The binder covered a surface of a gammaproteobacterial GrxA family glutaredoxin where several helices meet their neighbouring loops, mixing aromatic and aliphatic side chains with polar and charged ones. All structures and binding effects described here were computed and would need experimental confirmation.

Target sequence: MQRYTIFGHQACGFCRQAKAVLESKELPFRYVDIHEEGISPADLAATVGKPVSTVPQIFHGEEYVGGYQELMQYLEQAEVA

Starting antibody Fv: VH: QVQLQESGPGLVKPSETLSLTCTVSGFSIKYQFLHWVRQAPGKGLEWLGVIVGGGSTEYNTPFTSRLTISVDTSKNQFSLKLSSVTAADTAVYYCARAEENYIAHWGQGTLVTVSS VL: EIVLTQSPDFQSVTPKEKVTITCRASQSDVWNLHWYQQKPDQSPKLLIKHSSELESGIPSRFSGSGSGTDFTLTINSLEAEDAATYYCQQGWSEPWTFGQGTKLEIK

This is the structural model for those sequences.
């Protein structure tokens, strides 16, 4: 089962909400605090492969999911499939 | 054309609840990040909070105990309730729609005066 | 909370002059800074997004620059209609915050 990765920080409410959603669905994930890890916004853009203006930034395995809204849509589609 | 329009009472008594509604046209508010910002007379802009169209919210810290932002997607409206108001809550209240992390569309604003 | 401090608070300017407004962030991880213009009795209007990207419909005399903690808004040839209050804003961290504002008046 591929693991989700959430890139976020302490001052990000939707990062906490994304974590909580994955916890409630018992989906495996890693939370990466970009401030604690010394990941700059530029480093995050390099990881995503494009400019980034928001957190969270969420992956499922190697697949880029997007931010909070994209995660909600992604999880909804996965339940139907 | 995207338009946001605030509505609600312009005068609220101290200790009561301030209640405003924002009616949105030109876009469905589903999946949108919808904000409330206020501006006390002669002062700067103060961010109050955000709701995403599915109902998830984040509030500015001083307001977490008094502020409720809610959404009604069937009416394409979102609303603000601020309880236990004082004169310090007198301000022009703006509803707003964000793109990414900036506000692309502002309502016209509505003055709410808190007075006995 | 990220504090944005603008400079100056107020400036009286002559038409055709170049005007520079600065915004300093309390933390260096503010990546995207945005600028708004607010005329008396009007809602704010977006001018610059992502530190330097001009919003559609905004005159090219407006420009933005900066990174890290220091950002600027420049008006290259001031026009009378530019008399307004200008705000910077960050949305990287909640709460979203605005600078205290810079009021420009025409001499």
């Amino acid at each position: 089962m591929q693991r989700y990765t959430i890139f976020g920080h302490q001052a990000c409410g939707f990062c906490r909400q994304a974590k909580a959603v994955l916890e409630s669905k018992e989906l495996p994930f890693r939370y990466v605090d970009i401030h604690e890890e010394g990941i700059s916004p530029a480093d995050l853009a390099a990881t995503v492969g494009k400019p980034v203006s928001t957190v969270p930034q969420i992956f499922h395995g190697e697949e880029y999911v997007g931010g909070y809204q994209e995660l909600m849509q992604y999880l909804e589609q996965a339940e139907v499939a | 054309q995207v338009q946001l329009q605030e509505s609600g009472p312009g005068l609220v008594k101290p200790s009561e609840t301030l209640s405003l509604t924002c009616t949105v046209s030109g876009f469905s508010i589903k999946y949108q990040f919808l904000h409330w910002v206020r501006q006390a007379p002669g002062k700067g802009l103060e961010w109050l909070g955000v709701i995403v169209g599915g109902g998830s919210t984040e509030y500015n810290t001083p307001f977490t105990s008094r502020l409720t932002i809610s959404v009604d997607t069937s009416k394409n409206q979102f609303s603000l309730k601020l309880s236990s108001v004082t004169a310090a809550d007198t301000a022009v209240y703006y509803c707003a729609r964000a793109e990414e992390n900036y506000i692309a569309h502002w309502g016209q604003g509505t003055l709410v005066t808190v007075s006995s | 909370e990220i504090v944005l401090t603008q400079s100056p608070d107020f400036q009286s300017v002559t038409p055709k002059e170049k005007v520079t407004i600065t915004c300093r962030a309390s933390q260096s991880d503010v990546w995207n800074l945005h600028w708004y213009q607010q005329k008396p009795d009007q809602s704010p209007k977006l001018l610059i997004k992502h530190s330097s990207e001009l919003e559609s419909g905004i005159p090219s005399r407006f420009s933005g620059s900066g990174s890290g903690t220091d950002f600027t808004l420049t008006i290259n040839s001031l026009e009378a209609e530019d008399a307004a209050t200008y705000y910077c804003q960050q949305g990287w961290s909640e709460p979203w915050t605005f600078g205290q504002g810079t009021k420009l008046e025409i001499k």

Heavy- and light-chain residues carry the prefixes H: and L:, while target residues have none. Numbering is sequential along each chain.

Initially, H:F33, H:V50 and H:V52 gathered around F14, H:E58 formed a salt bridge with R16, and H:Y31 met Q69 and Q73. H:E100 and H:N101 hydrogen-bonded to S53. L:W92 lay against H9, I34 and the S53–V55 loop, while L:D29, L:W31 and L:E94 reached H35, P41 and A11, respectively.

## Design 1

After H:E100N/L:S93Y, the binder likely bound far more loosely than the starting baseline. In CDR-H3, H:E100 had hydrogen-bonded to S53, while L:S93 in CDR-L3 had only grazed H9 and A11. The new complex could not be modelled reliably, so contacts could not explain the loss. Neither replacement was kept.

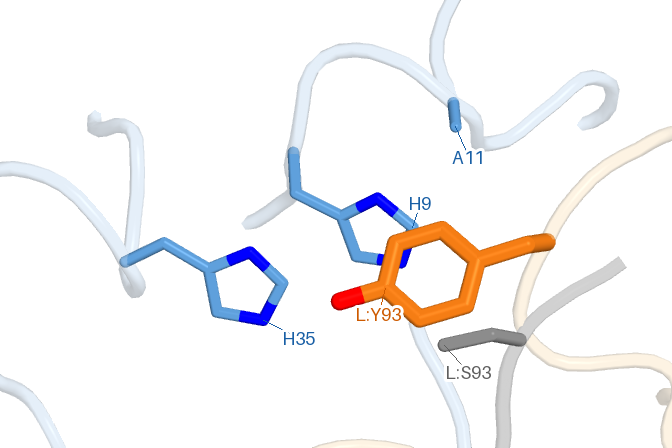
L:S93Y is shown near H9, A11 and H35, with the old side chain gray, the new one orange and target residues blue. Here and below, any dashes link polar atoms that lie close in one sampled model; the description keeps to bonds found in a majority of the models.

## Design 2

With H:E58D/L:N32S, the binder likely ranked below the baseline, which was retained. The shorter H:D58 in CDR-H2 preserved the R16 salt bridge but lost glutamate's packing against G13 and F14 and its hydrogen bond to Q17. Reach may therefore have mattered alongside charge, although the CDR-L1 replacement beside S53 could also have contributed.

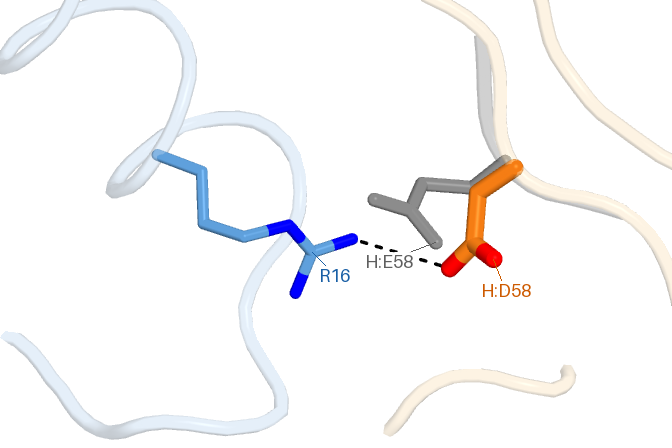
H:E58D is shown beside R16, with the old binder superimposed on the new pose.

## Design 3

H:A98S/H:N101H in CDR-H3 was expected to raise affinity for the target. Whereas H:N101 had hydrogen-bonded to the S53 backbone, H:H101 bonded to the V55 backbone and rested against T54 and V55. Its ring plausibly suited this loop by combining a flat face with hydrogen-bonding nitrogens. However, H:S98 now brushed F14 and the pose shifted, so the credit could not be divided. This design became the baseline.

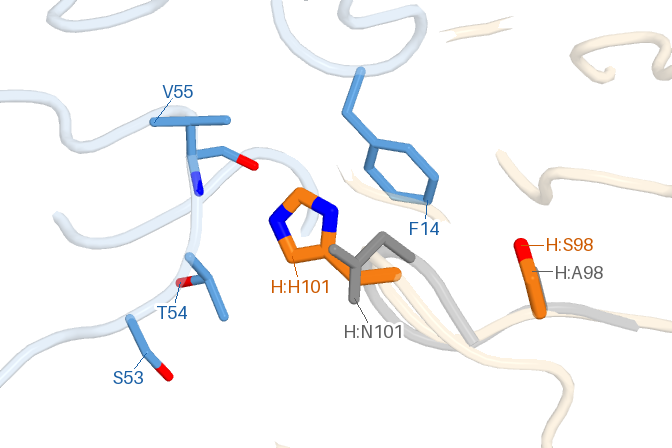
H:A98S/H:N101H is shown with F14 and S53–V55, the old binder superimposed on the new pose.

## Design 4

Predicted affinity following H:F33K/H:H101N turned out lower, and the baseline stood. In CDR-H1, lysine exchanged phenylalanine's contacts with G13, F14 and Q17 for contact with Q69, while H:N101 touched T54 but lost V55. A new salt bridge between H:K30 and E76 apparently did not compensate.

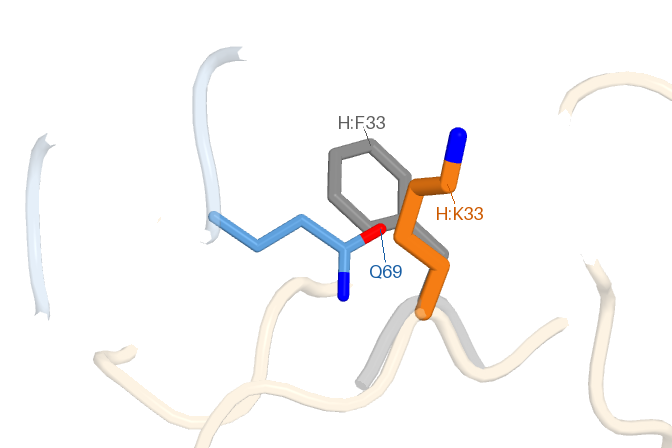
H:F33K is shown beside Q69, with the old binder superimposed on the new pose.

## Design 5

Following H:F33L/H:H101N, modelled binding was reduced. Leucine maintained hydrophobic contact with F14 but no longer reached G13 or Q17, and H:N101 only skimmed T54. Losing either ring could have been responsible, and neither replacement was carried forward.

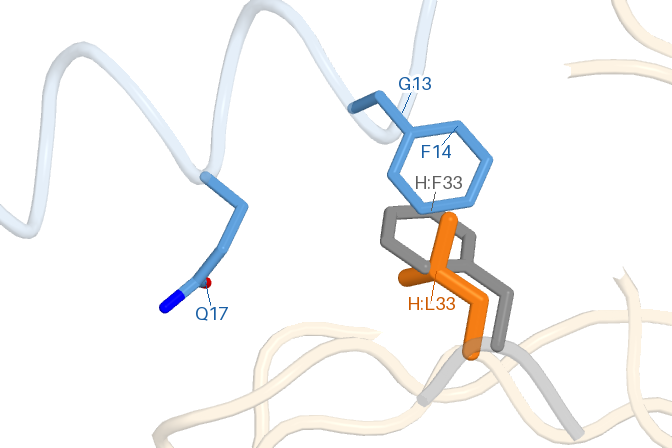
H:F33L is shown with G13, F14 and Q17.

## Design 6

Here H:G54T/L:E94N raised predicted binding, setting a new baseline. In CDR-H2, H:T54 lightly touched Y68 and M72, where glycine had made no lasting contact. L:N94 gave up a salt bridge with R16 but kept the main-chain hydrogen bond to A11. The benefit may have been indirect, since H:K30 paired with E76 and H:Y31 engaged Q69 and Q73.

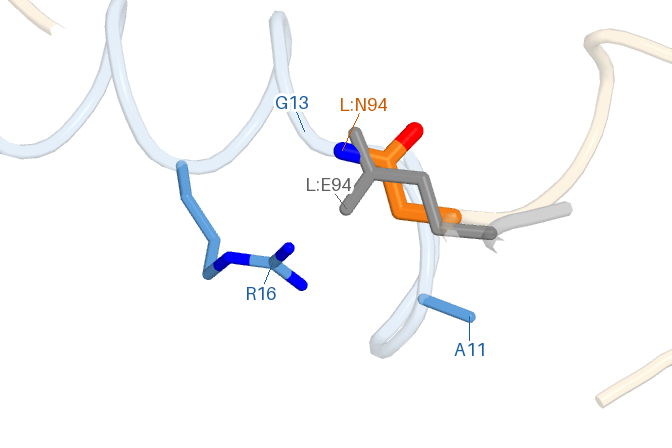
L:E94N is shown with A11, G13 and R16.

## Design 7

After H:E100I/L:S93L, the binder likely bound much more loosely, and both replacements were dropped. Isoleucine kept contact with T54 while removing a negative charge near E70, and leucine sat more closely against H9 and A11 than serine had. These seemingly favorable changes did not explain the outcome, although H:Y31 lost its packing with Q73, as did L:W92 with H35.

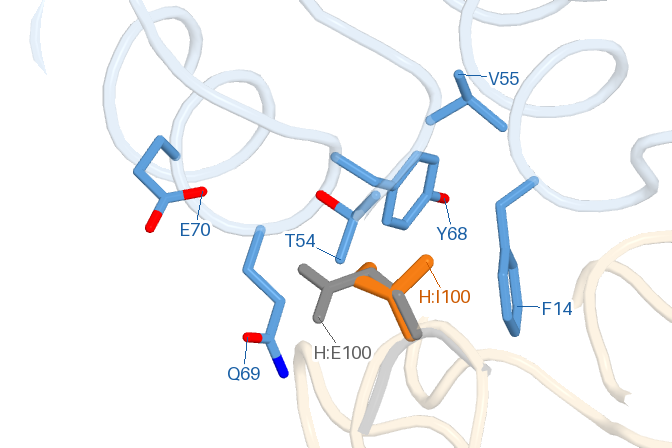
H:E100I is shown among F14, T54, V55 and Y68–E70.

## Design 8

With H:V50Y/L:N94W, the binder likely ranked below the baseline, which stayed in place. H:V50 had rested on F14, whereas tyrosine merely grazed G13 and Q17, perhaps being too large for that space. L:W94 retained the A11 bond, as expected of a main-chain interaction. Elsewhere, H:K30 lost E76, and H:Y31 lost its Q69 bond and Q73 packing.

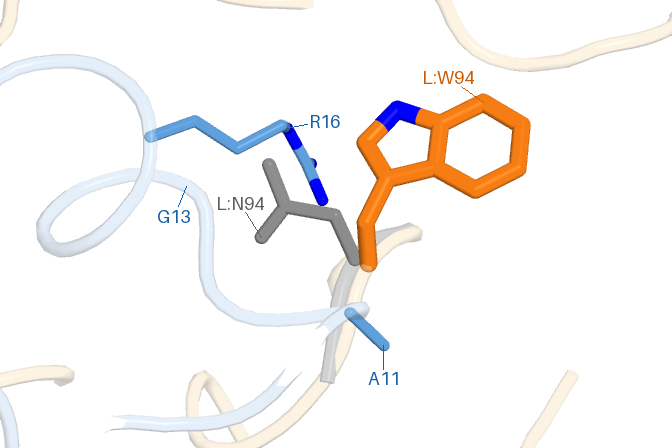
L:N94W is shown with A11, G13 and R16.

## Design 9

H:H101N/L:N94E, a return to both starting residues, was expected to lower affinity sharply. L:E94 recovered the R16 salt bridge and a bond to the G13 backbone, but H:N101 lost both packing and hydrogen bonding at V55. This suggested that holding V55 was worth more than extra charge pairing, although the glutamate may have carried its own cost. The baseline was unchanged.

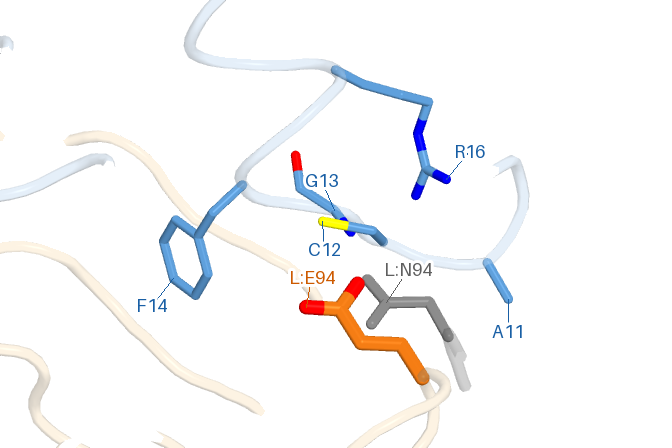
L:N94E is shown beside A11–F14 and R16.

## Design 10

Computed affinity following H:E100M/L:W92L turned out far lower, and the pair was discarded. In CDR-L3, L:W92 had spanned H9, I34, H35, T54 and V55, hydrogen-bonding to both histidines. Leucine kept only the main-chain bond to H9 and contact with V55. Methionine added contact with F14 and removed the charge near E70, apparently too little to offset the missing indole.

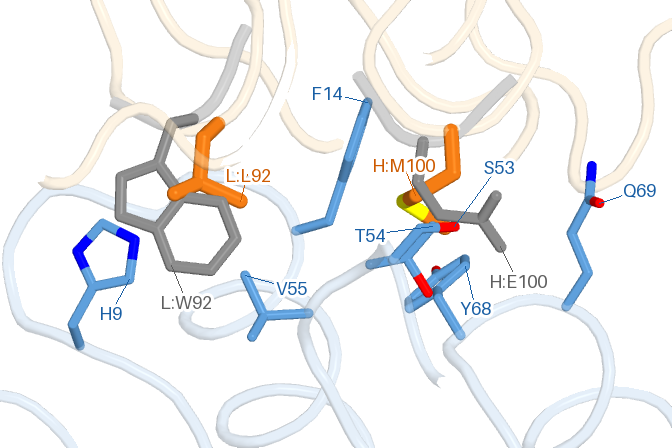
H:E100M/L:W92L is shown with H9, F14, S53–V55, Y68 and Q69.

## Design 11

Following H:H101V/L:W92T, predicted binding was greatly reduced. Of tryptophan's interactions, threonine preserved just the main-chain bond to H9. Valine still touched T54 but lacked histidine's reach and hydrogen bond to V55. Both positions thus released V55, a plausible part of the loss, and the baseline remained.

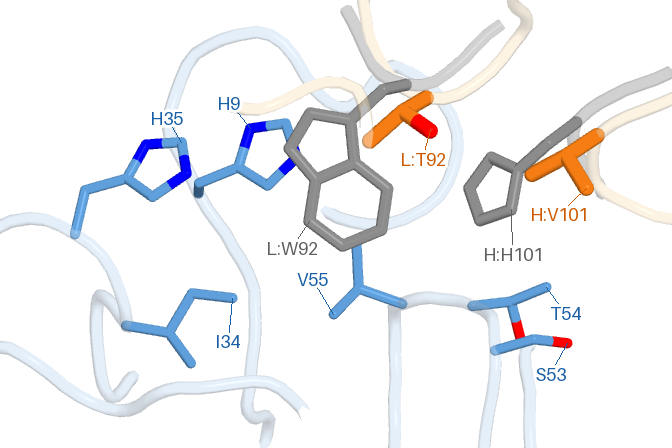
H:H101V/L:W92T is shown with H9, I34, H35 and S53–V55.

## Design 12

Here L:D29Y/L:S93D raised modelled binding, and both replacements entered the baseline. L:Y29 in CDR-L1 lay against H35 as aspartate had, possibly offering the imidazole a broader surface. L:D93 settled against A11, which serine had scarcely reached, while L:W92 lost contact with T54. These modest changes did not reveal which replacement mattered more.

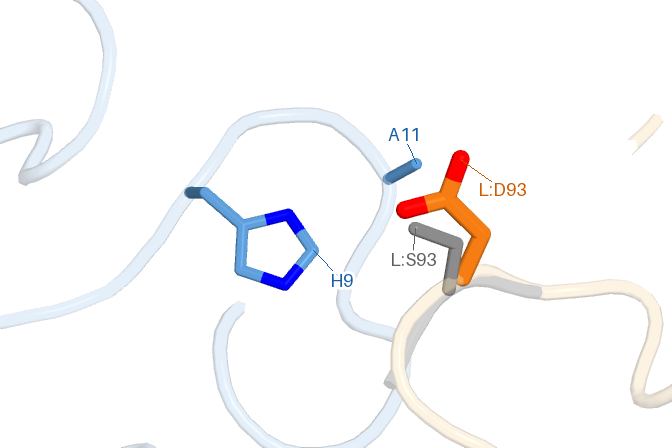
L:S93D is shown beside H9 and A11.

## Design 13

After H:F33V/H:T54R, the binder likely bound far more loosely. H:F33 had bridged F14, Y68 and Q69, whereas valine reached only F14, and H:V50 also lost F14. Arginine made no stable contact in place of threonine's light touch on Y68 and M72. A thinner hydrophobic cluster was a plausible cause, and neither replacement was kept.

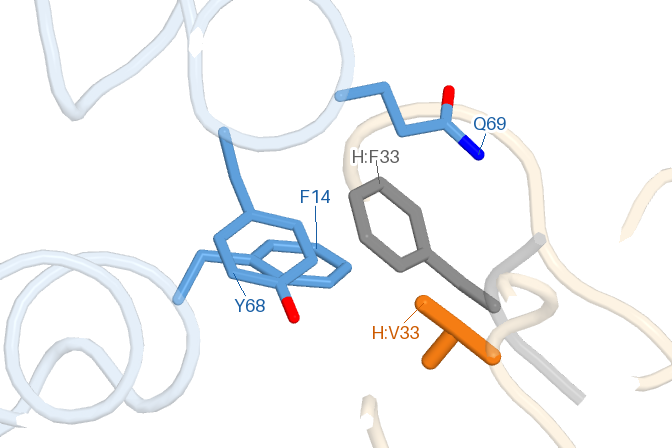
H:F33V is shown with F14, Y68 and Q69.

## Design 14

With H:Y31S/H:T54V, the binder likely ranked below the baseline and was set aside. Serine retained the main-chain bond to Q69 but seemed too short to reproduce tyrosine's packing against M72 and Q73 or its hydrogen bond to E76. The neighbouring salt bridge from H:K30 to E76 also disappeared, and H:V54 no longer brushed Y68 or M72.

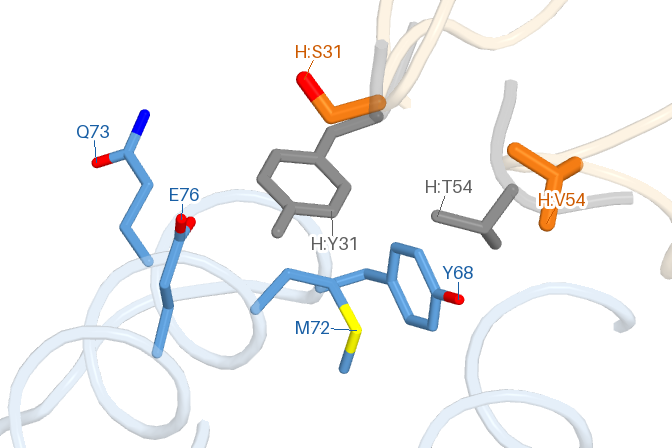
H:Y31S/H:T54V is shown with Y68, M72, Q73 and E76.

## Design 15

L:W92I/L:D93M was expected to lower affinity substantially, leaving the baseline in place. Methionine touched A11 as aspartate had, but isoleucine met only H9 and formed none of tryptophan's hydrogen bonds. L:Y29 and L:W31 picked up I34 and V55, respectively, yet apparently could not substitute for the indole.

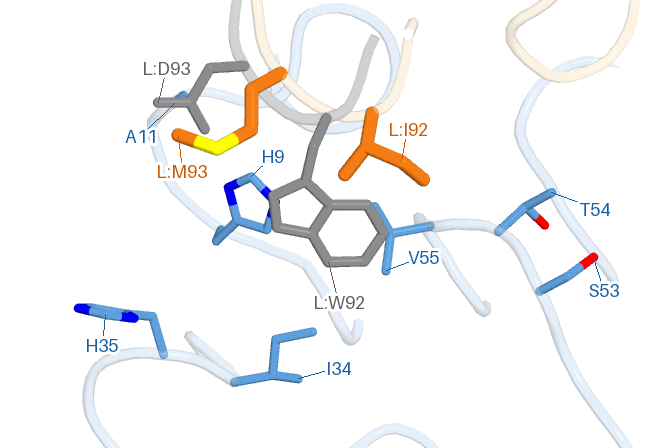
L:W92I/L:D93M is shown with H9, A11, I34, H35 and S53–V55.

## Design 16

Predicted affinity following H:I103G/L:W92Y turned out much lower. Tyrosine preserved contact with H9 and H35 but missed I34 and V55, suggesting that a smaller aromatic could not span the site. Neither H:I103 nor H:G103 steadily touched the target, though glycine may have loosened CDR-H3. H:V50 and H:V52 also lost F14, and the pair was not retained.

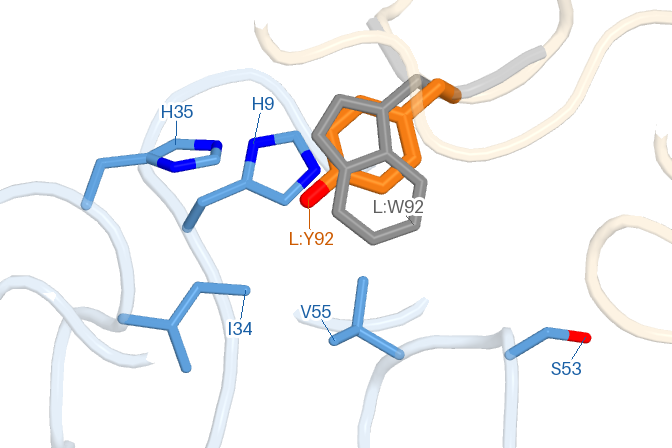
L:W92Y is shown with H9, I34, H35, S53 and V55.

## Design 17

Following H:F33V/H:E58Q, computed binding was strongly reduced, and the baseline held. Valine again kept F14 without Y68 or Q69. Glutamine stayed against G13 and bonded to its backbone but, being neutral, forfeited the R16 salt bridge. Either loss may have mattered, as may the loss of packing between H:H101 and V55.

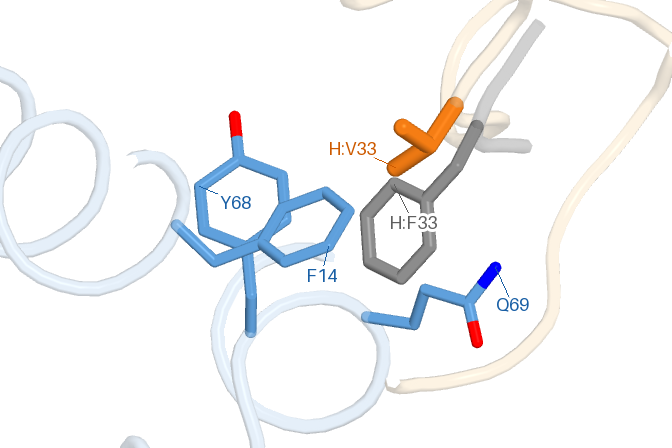
H:F33V is shown beside F14, Y68 and Q69.

## Design 18

Here H:Y31H/H:S98Y lowered predicted binding sharply, and neither replacement was adopted. Histidine kept tyrosine's contacts with M72 and E76 but lost Q69 and Q73. H:Y98 pressed against F14, which serine had only grazed, while H:V50 and H:V52 lost it. The added ring may have displaced existing packing instead of extending it.

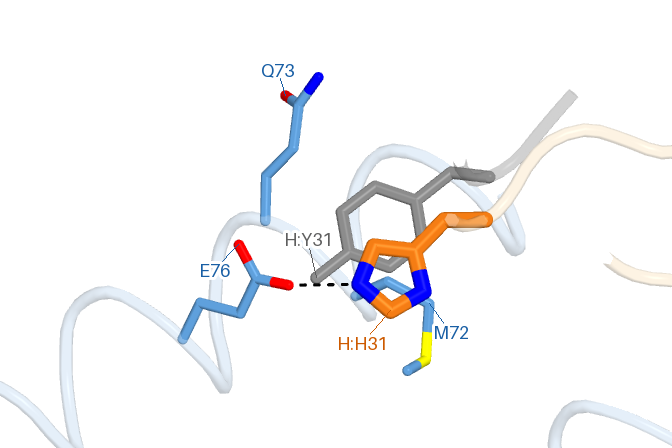
H:Y31H is shown with M72, Q73 and E76.

## The resulting interface

Design 12 was the best overall, carrying H:G54T/H:A98S/H:N101H and L:D29Y/L:S93D/L:E94N. It was predicted to bind far better than the starting Fv, with a confidently modelled interface.

Final sequence: VH: QVQLQESGPGLVKPSETLSLTCTVSGFSIKYQFLHWVRQAPGKGLEWLGVIVGTGSTEYNTPFTSRLTISVDTSKNQFSLKLSSVTAADTAVYYCARSEEHYIAHWGQGTLVTVSS VL: EIVLTQSPDFQSVTPKEKVTITCRASQSYVWNLHWYQQKPDQSPKLLIKHSSELESGIPSRFSGSGSGTDFTLTINSLEAEDAATYYCQQGWDNPWTFGQGTKLEIK

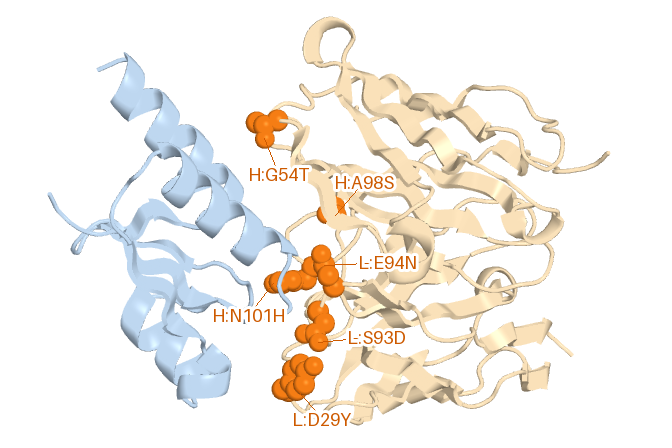
The whole final complex is shown with the target pale blue, the binder pale orange and side chains that differ from the start as orange spheres.

Because replacements came in pairs, preferences at single positions remained inferences. The predictions favored rings that joined neighbouring parts of the target: L:W92 across H9, I34, H35 and V55; H:F33 across F14, Y68 and Q69; and H:Y31 along Q69, M72, Q73 and E76. They also favored compact hydrophobic H:V50 and H:V52 beside F14, a hydrogen-bonding ring at H:H101 against T54 and V55, and complementary charges, with the long acidic H:E58 facing R16 and H:K30 facing E76. Aromatic L:Y29 beside H35 and small, polar L:D93 and L:N94 beside A11 completed the preferred surface.

The predictions disfavored shrinking those rings, shortening or neutralizing H:E58, and crowding F14 with tyrosines. Every design that replaced H:E100 also fared far worse, despite that residue's proximity to E70, so removing an apparent repulsion was no assurance of tighter predicted binding.